# Nanobody substitutions against an Acidobacteriota MPN domain protein

The target was the MPN domain-containing protein from Acidobacteriota bacterium.

Target sequence: MRERIGAEAESSEKCEEPGGPERDGILALLSTVLGLGRDSLSASASARRLLKNFGTAAALTQASLEEIRVRGKLSPRQASSLRAALLLGQRLCSSPLKPGEKFSNSRDIFRCYRARFFAASKEHFFSLHLNSKNRLIREVLVSVGSLSTSVVHPREVFAAAIRDSAAAVLFLHNHPSGDPTPSKEDRECTERLCRAGRILGIRVLDHIILGHDEYFSFADAGLLTDTEL

Starting nanobody, numbered sequentially: QVQLQESGGGLVQAGGSLRLSCAASGSISSGARMGWYRQAPGKQRELVAAILPSGTTFYANSVKGRFTISRDNAANTVYLQMNSLKPEDTAVYYCNVLLNRGPWGHDSYWGQGTQVTVSS

Modelled complex:
């Protein structure tokens, strides 16, 4: 099997290339990580193999280390380097928000949380407590795995906000599917929380649903509350 | 200030179609969300359809598959194509524009409304 010449030429023809600057950037980053030391030529091939076999960065992040190693045909060093880079990235993106941080819009929230839950298999629901100048007091994880009324209940959600003397709250959660479209339960939960905030004098600024590469904002969609009339 | 003018309402037989238009005049920043609400006699105003600046659309369950919202950003105009109309769609239809005016602040603007009447 002598395919090195023909395969590389055919794969670069661009007849069916769906990629772009973001995919090329991911390829470059993967190649760098896999090429640490003296593996530079095989690193590029392994990076392409990983993206082809897993399809997306999300799928790669969600795979087991053994699956990545075998399907990527990685050396033990390459596998260790990739795992370390993924873990480091998760830790950097999972760093707690600093008190006093100011958020101006829903895109700022998505940027801060996107990588933290990119590979998460469960829903995580957060309440961000803000002062009267919309600066962060505290980030509170309300639930993992369930958004039912018994877990995401106004009493439980607002107890900490009241103790923090929050003037406002921002809610967010991720959808492990990567599709941020709100469900009926998401809409009903949002409505209940907004009504409770109104009674308690704590503004609900938004509820943001995180997908993998996109997000949904109830405030930006005009779906946040029936109270604005 | 933003002023909204709806047009395209009227009387139509069940199964018919209408197209509503709403032209926004005044200063519209990028990032405006546009939408249509309706209010039947004795009922609360309800969202019918919305379109985000990104082009993402949302519809009430009662109108999915029958109504299509669209926008022309150059003309600052939002449209609602209403097909397969039912008597239950009879209402005053209101255009709404939601402008982002700073950190977590939105200004809401409403038209005067246009009557849609669907006869059986």
């Amino acid at each position: 099997m002598r395919e090195r010449i023909g395969a590389e030429a055919e794969s670069s023809e661009k007849c069916e290339e769906p990629g772009g600057p973001e995919r090329d950037g991911i390829l470059a980053l993967l190649s760098t990580v896999l090429g640490l030391g003296r593996d530079s030529l095989s690193a590029s091939a392994s990076a392409r193999r990983l993206l082809k076999n897993f399809g997306t960065a999300a799928a790669l992040t969600q795979a087991s280390l053994e699956e990545i190693r075998v399907r990527g045909k990685l050396s033990p060093r390459q596998a260790s380097s990739l795992r370390a880079a993924l873990l480091l990235g998760q830790r950097l993106c999972s760093s707690p928000l600093k008190p006093g941080e100011k958020f101006s819009n829903s895109r700022d929230i998505f940027r801060c949380y996107r990588a933290r839950f990119f590979a998460a298999s469960k829903e995580h629901f957060f309440s961000l407590h803000l002062n009267s100048k919309n600066r962060l007091i505290r980030e509170v994880l309300v639930s993992v795995g369930s958004l039912s009324t018994s877990v995401v209940h106004p009493r439980e959600v607002f107890a900490a906000a009241i103790r923090d003397s929050a003037a406002a709250v921002l809610f967010l959660h991720n959808h492990p599917s990567g599709d941020p479209t709100p469900s009926k339960e998401d809409r009903e939960c949002t409505e209940r929380l907004c009504r409770a905030g109104r009674i308690l004098g704590i503004r609900v600024l938004d509820h943001i649903i995180l997908g993998h590469d996109e997000y949904f904002s109830f405030a930006d969609a005009g779906l946040l509350t029936d109270t604005e009339l | 200030q933003v002023q909204l003018q709806e047009s395209g309402g009227g009387l139509v037989q069940a199964g018919g179609s209408l197209r509503l238009s709403c032209a926004a005049s005044g200063s519209i920043s990028s990032g405006a969300r546009m939408g249509w609400y309706r209010q039947a006699p004795g009922k609360q105003r309800e969202l019918v359809a919305a379109i985000l600046p990104s082009g993402t659309t949302f519809y009430a369950n009662s109108v999915k598959g029958r109504f299509t919202i669209s926008r022309d950003n150059a003309a600052n105009t939002v449209y609602l194509q209403m097909n397969s109309l039912k008597p239950e769609d009879t209402a005053v239809y209101y255009c709404n524009v939601l402008l982002n005016r700073g950190p977590w602040g939105h200004d809401s603007y409403w038209g005067q409304g246009t009557q849609v009447t669907v006869s059986s």

Every structure and binding outcome here was predicted by computation, and none was measured.

## The CDR3 loop and its surroundings

The first design made the CDR3 substitution N100E, which was flagged as a possible large affinity gain. The asparagine had only grazed target D220, whereas glutamate formed a salt bridge with target R107. That pairing probably outweighed the like charge of D220 nearby. Binder F58 also gained packing against target L223, and binder W104 against target I208. This design became the template for further substitutions.

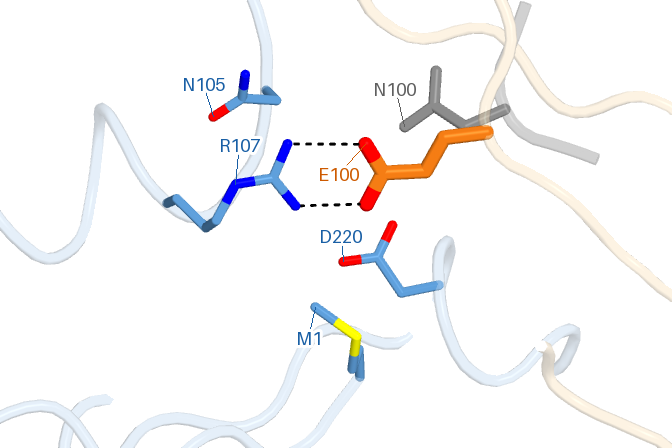
N100E near target N105, R107 and D220, with the old side chain gray, the new one orange and target residues blue. Each close-up shows one of several predicted models, with close polar atoms joined by dashes; the description keeps to bonds found in a majority of the models.

The F58Q, G102S, P103L and W104Y mutant was expected to bind far less avidly than the template. It could not be placed confidently on the target. Binder W104 had nestled among target residues including F103, I109, L170 and L205, and binder F58 had rested on target P182, F216 and L223. Shrinking both aromatic side chains may have cost hydrophobic contact, but no substitution could be blamed individually. The template was kept.

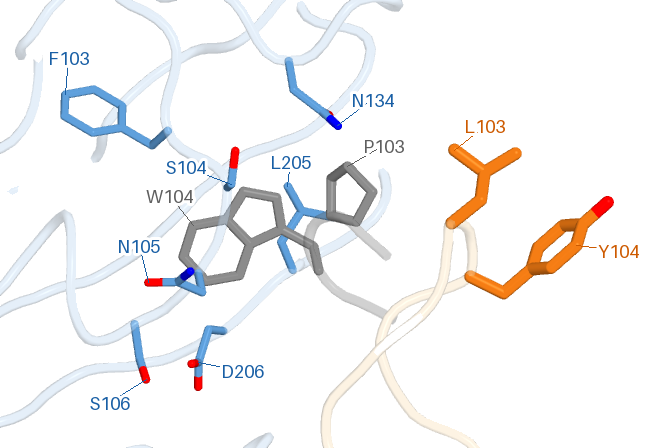
W104Y and P103L overlaid on the template's pose, near target F103, S104 and L205.

## CDR1, CDR2 and the neighboring CDR3 positions

When R33S, S54T and F58Y were modeled together, the complex was stabilized. In CDR1, serine traded the arginine's contacts with target A221 for a hydrogen bond to the backbone of target D220. In CDR2, T54 began packing against target Y215, while Y58 kept the phenylalanine's contacts and added a hydrogen bond to target R187. Binder W104 lost target I208. Any of the substitutions could have contributed, and all entered the template.

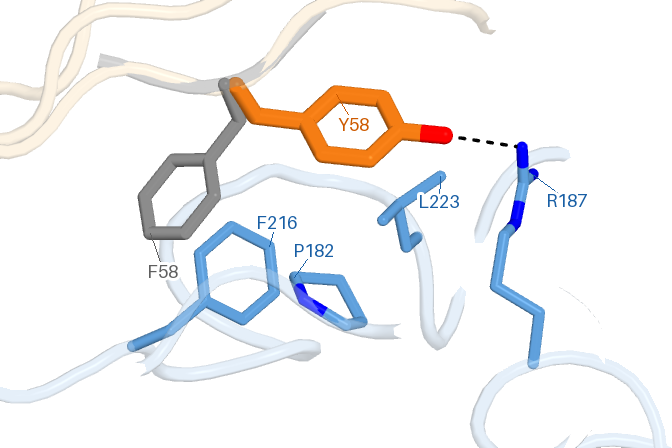
F58Y among target P182, R187, F216 and L223, with the earlier binder laid onto the new pose.

The combination of T54I, P103L, G105Y and H106F was flagged as a possible large affinity loss and was not adopted. No reliable pose emerged. In the template, binder P103 had leaned on target S104, and binder H106 had hydrogen-bonded to target D220. Replacing proline and glycine on either side of binder W104 may have reshaped the loop, though that remained an inference.

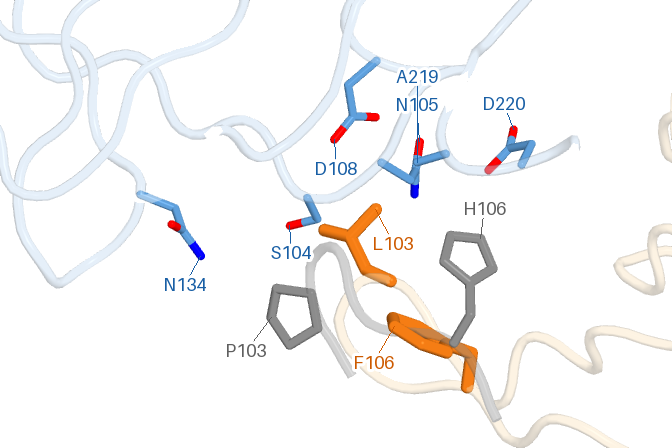
H106F and P103L overlaid on the template's pose, near target S104, A219 and D220.

The S33F, L52S and G105E mutant was predicted to bind much less avidly than the template, which stayed in place. Again, no convincing complex was found. Phenylalanine could not supply the hydroxyl of binder S33, and serine offered little of the hydrophobic surface that binder L52 had laid against target D220 and A221. Either change, or the new charge at binder position 105, might have been responsible.

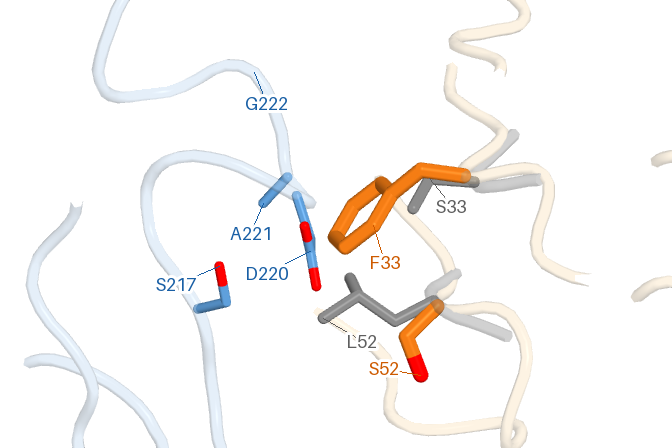
S33F and L52S overlaid on the template's pose, beside target S217, D220 and A221.

## CDR3 and the surface around target D220 and R107

When H106Y was modeled alone, the complex was strongly destabilized. The histidine had packed against target A219 and hydrogen-bonded to target D220. With tyrosine, the nanobody adopted a different pose, in which this residue met target L65, E66, R69 and P76. Tyrosine may have fitted the original site poorly, and hydrogen bonds elsewhere evidently did not compensate. Histidine was retained.

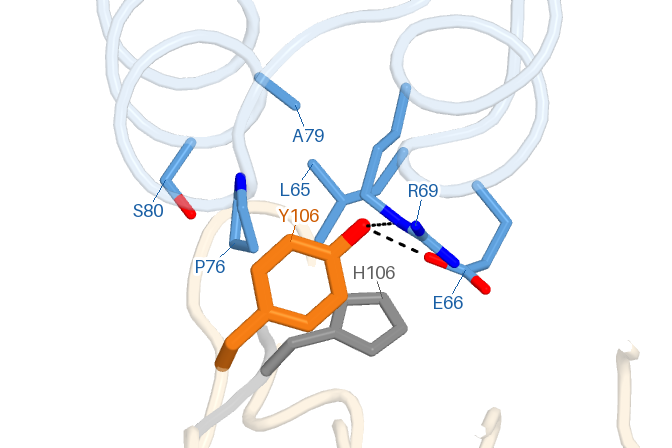
H106Y near target L65, E66, R69 and P76, with the earlier binder laid onto the new pose.

The CDR3 substitution L98R was flagged as probably making little difference to affinity. Leucine had only skimmed the target from A219 to G222. Arginine hydrogen-bonded to the backbone of target A219 and D220 and packed against G222, while binder H106 added packing on D220. The cost of stripping water from a charged group may have offset these contacts. The template kept leucine.

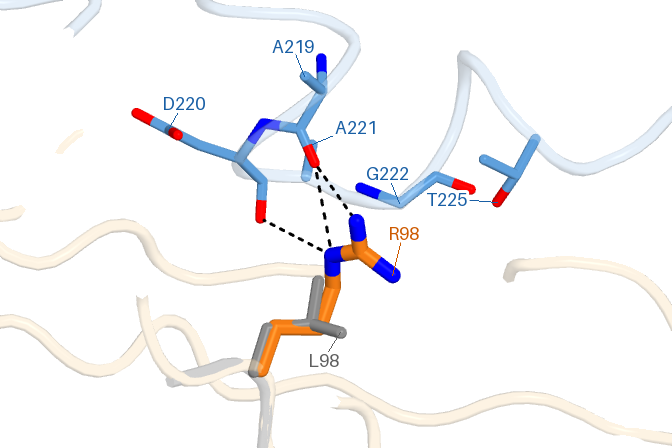
L98R beside target A219, D220, A221 and G222.

The T54R, P103M and W104D mutant was expected to bind far less avidly than the template and was set aside. Binder R54 gained a salt bridge with target E214, and binder M103 packed against target F103 and L205. However, aspartate replaced the tryptophan's extensive packing and backbone hydrogen bonds with a hydrogen bond to target N134. Binder E100 also lost its salt bridge with target R107. These losses plausibly dominated, although the substitutions were not separated.

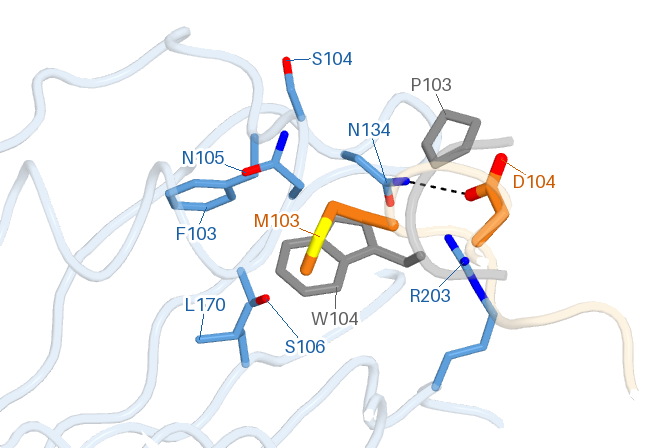
W104D and P103M near target F103, S104, N134 and L170.

When T54S, Y58F and E100N were modeled together, the complex was greatly destabilized. These reversions removed the salt bridge to target R107 and the hydrogen bond to target R187, and loosened the contact with target Y215. The result agreed with the earlier isolated gain from N100E, but did not reveal what each CDR2 position contributed. The template was unchanged.

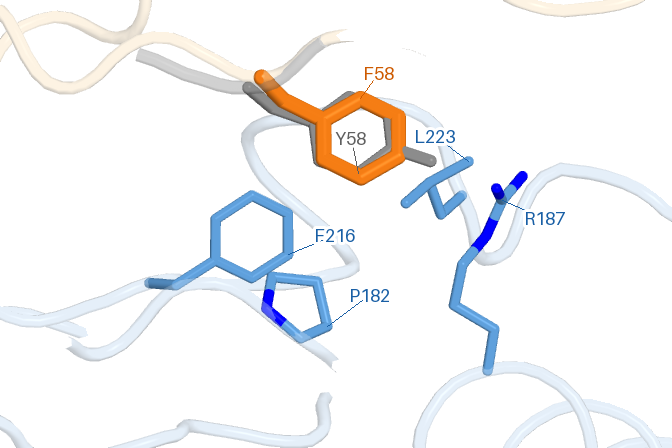
Y58F among target P182, R187, F216 and L223.

## The CDR2 face and the CDR3 tip

The set P53N, T56V, T57P and P103D was flagged as a possible affinity gain. In CDR3, D103 exchanged the proline's packing on target S104 for a salt bridge with target K102 and a hydrogen bond to target N134. In CDR2, V56 packed against target E214, giving up the threonine's hydrogen bonds to E214 and the Y215 backbone. Binder N53 only brushed target R107, and binder P57 made no lasting contact.

Elsewhere, binder A32 settled against target D220 and binder W104 regained target I208. The new charge pair was a plausible contributor but was not tested alone. All four substitutions joined the template.

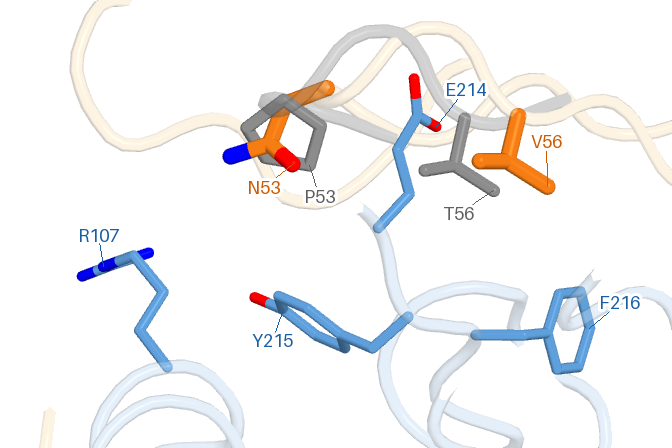
T56V and P53N near target R107, E214, Y215 and F216.

The S33L, L52A, G102E and W104F mutant was predicted to bind much less avidly than the template and was dropped. Its position on the target could not be established. The substitutions removed the hydroxyl of binder S33, shortened the leucine resting on target F216, D220 and A221, and shrank the tryptophan. Several contacts may therefore have weakened together, while the effect of charge at binder position 102 remained unknown.

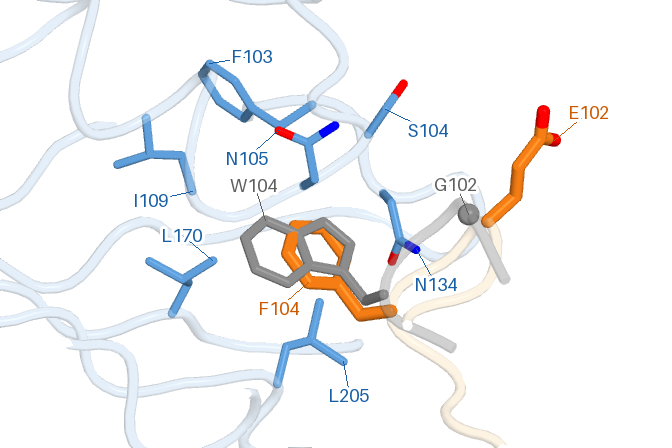
W104F and G102E near target F103, I109, L170 and L205.

When H106F was modeled alone, the stability of the complex was essentially unaffected. Phenylalanine kept the packing against target A219 and D220 without the histidine's hydrogen bond, suggesting that this bond was dispensable. Binder L98 gained packing on target D220, while binder W104 lost target I208. The contrast with H106Y might have reflected tyrosine's extra hydroxyl, although the templates differed. Histidine stayed.

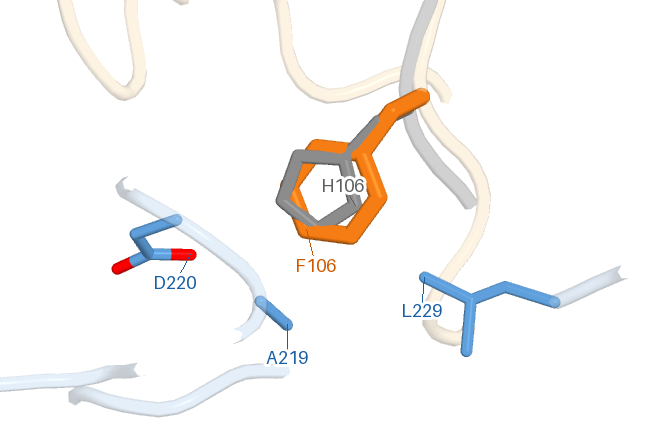
H106F near target A219, D220 and L229.

The CDR2 substitution T54K was flagged as likely to leave affinity about the same. Threonine had packed against target Y215, whereas lysine only grazed target E214 and formed no salt bridge. This suggested that the Y215 contact contributed little, and that placing opposite charges near each other was not enough. The template kept threonine.

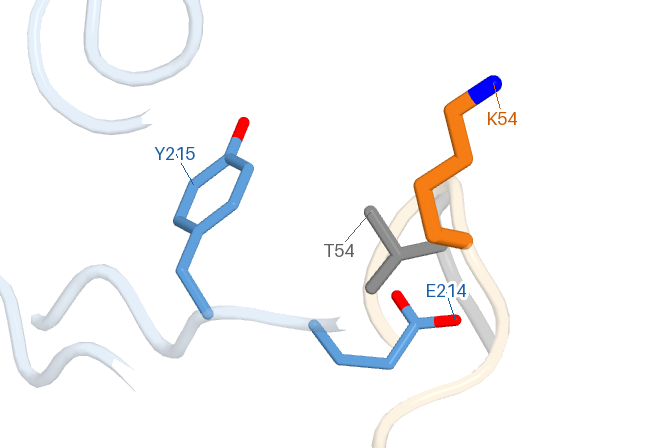
T54K beside target E214 and Y215.

The Y58L mutant was expected to bind less avidly than the template. Leucine still touched target L223 but lost target P182, R187 and F216, including the hydrogen bond to R187. Binder V56 also lost contact with target E214. The patch appeared to favor a broad ring that could span it, and tyrosine was retained.

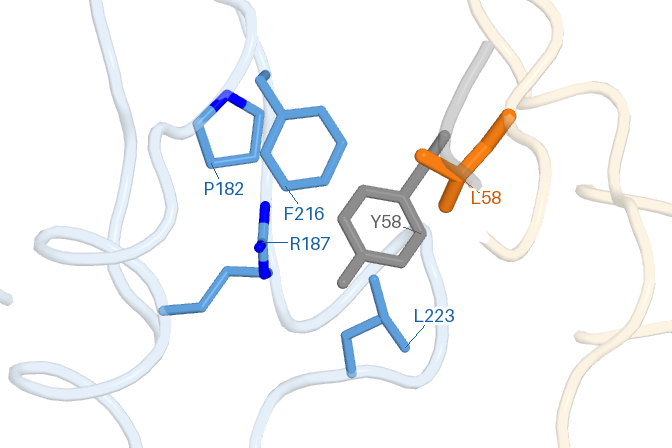
Y58L among target P182, R187, F216 and L223.

When L52Y, Y58W, L98F and H106T were modeled together, the complex was strongly destabilized. No dependable pose was obtained. Larger rings at binder positions 52, 58 and 98 may have crowded the target surface from F216 to L223, while threonine removed the ring that had covered target A219 and D220. The cause was unresolved, and none of these substitutions was kept.

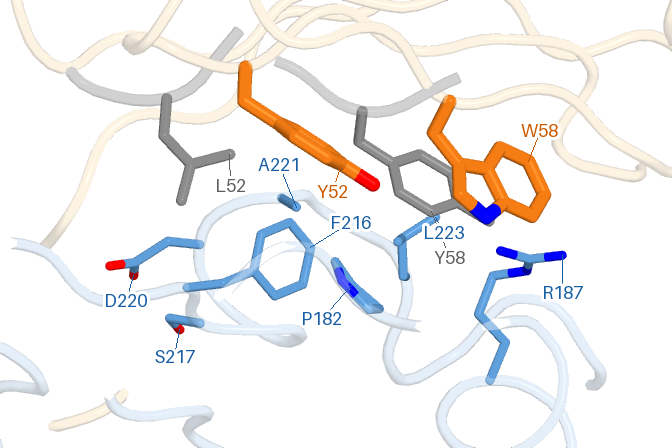
L52Y and Y58W overlaid on the template's pose, near target R187, F216, A221 and L223.

## The interface as a whole

The best design carried R33S, P53N, S54T, T56V, T57P, F58Y, N100E and P103D. It had a confidently modeled interface and was predicted to bind far better than the starting nanobody.

Final sequence: QVQLQESGGGLVQAGGSLRLSCAASGSISSGASMGWYRQAPGKQRELVAAILNTGVPYYANSVKGRFTISRDNAANTVYLQMNSLKPEDTAVYYCNVLLERGDWGHDSYWGQGTQVTVSS

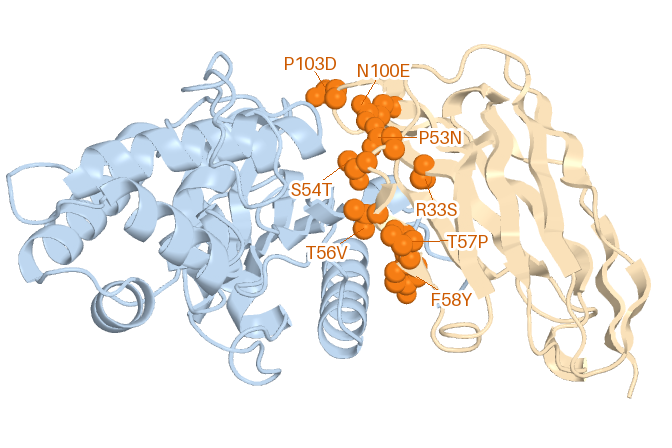
The final complex, with the target pale blue, the binder pale orange and side chains differing from the start as orange spheres.

The predictions favored an acidic side chain at binder position 100, facing target R107, and a tyrosine at 58 spanning target P182, R187, F216 and L223. Single substitutions supported both choices. They also favored tryptophan at binder position 104 against the hydrophobic patch around target F103, I109, L170 and L205, although it was only ever replaced alongside other residues. Similarly indirect evidence supported a small hydrogen-bonding S33 and a hydrophobic L52 near target D220, and an acidic D103 facing target K102.

Binder position 106 accepted histidine or phenylalanine, while lysine at 54 and arginine at 98 were tolerated without predicted benefit. The predictions argued against tyrosine at 106, leucine at 58, and combinations that shrank W104 or put bulky hydrophobic residues at 33.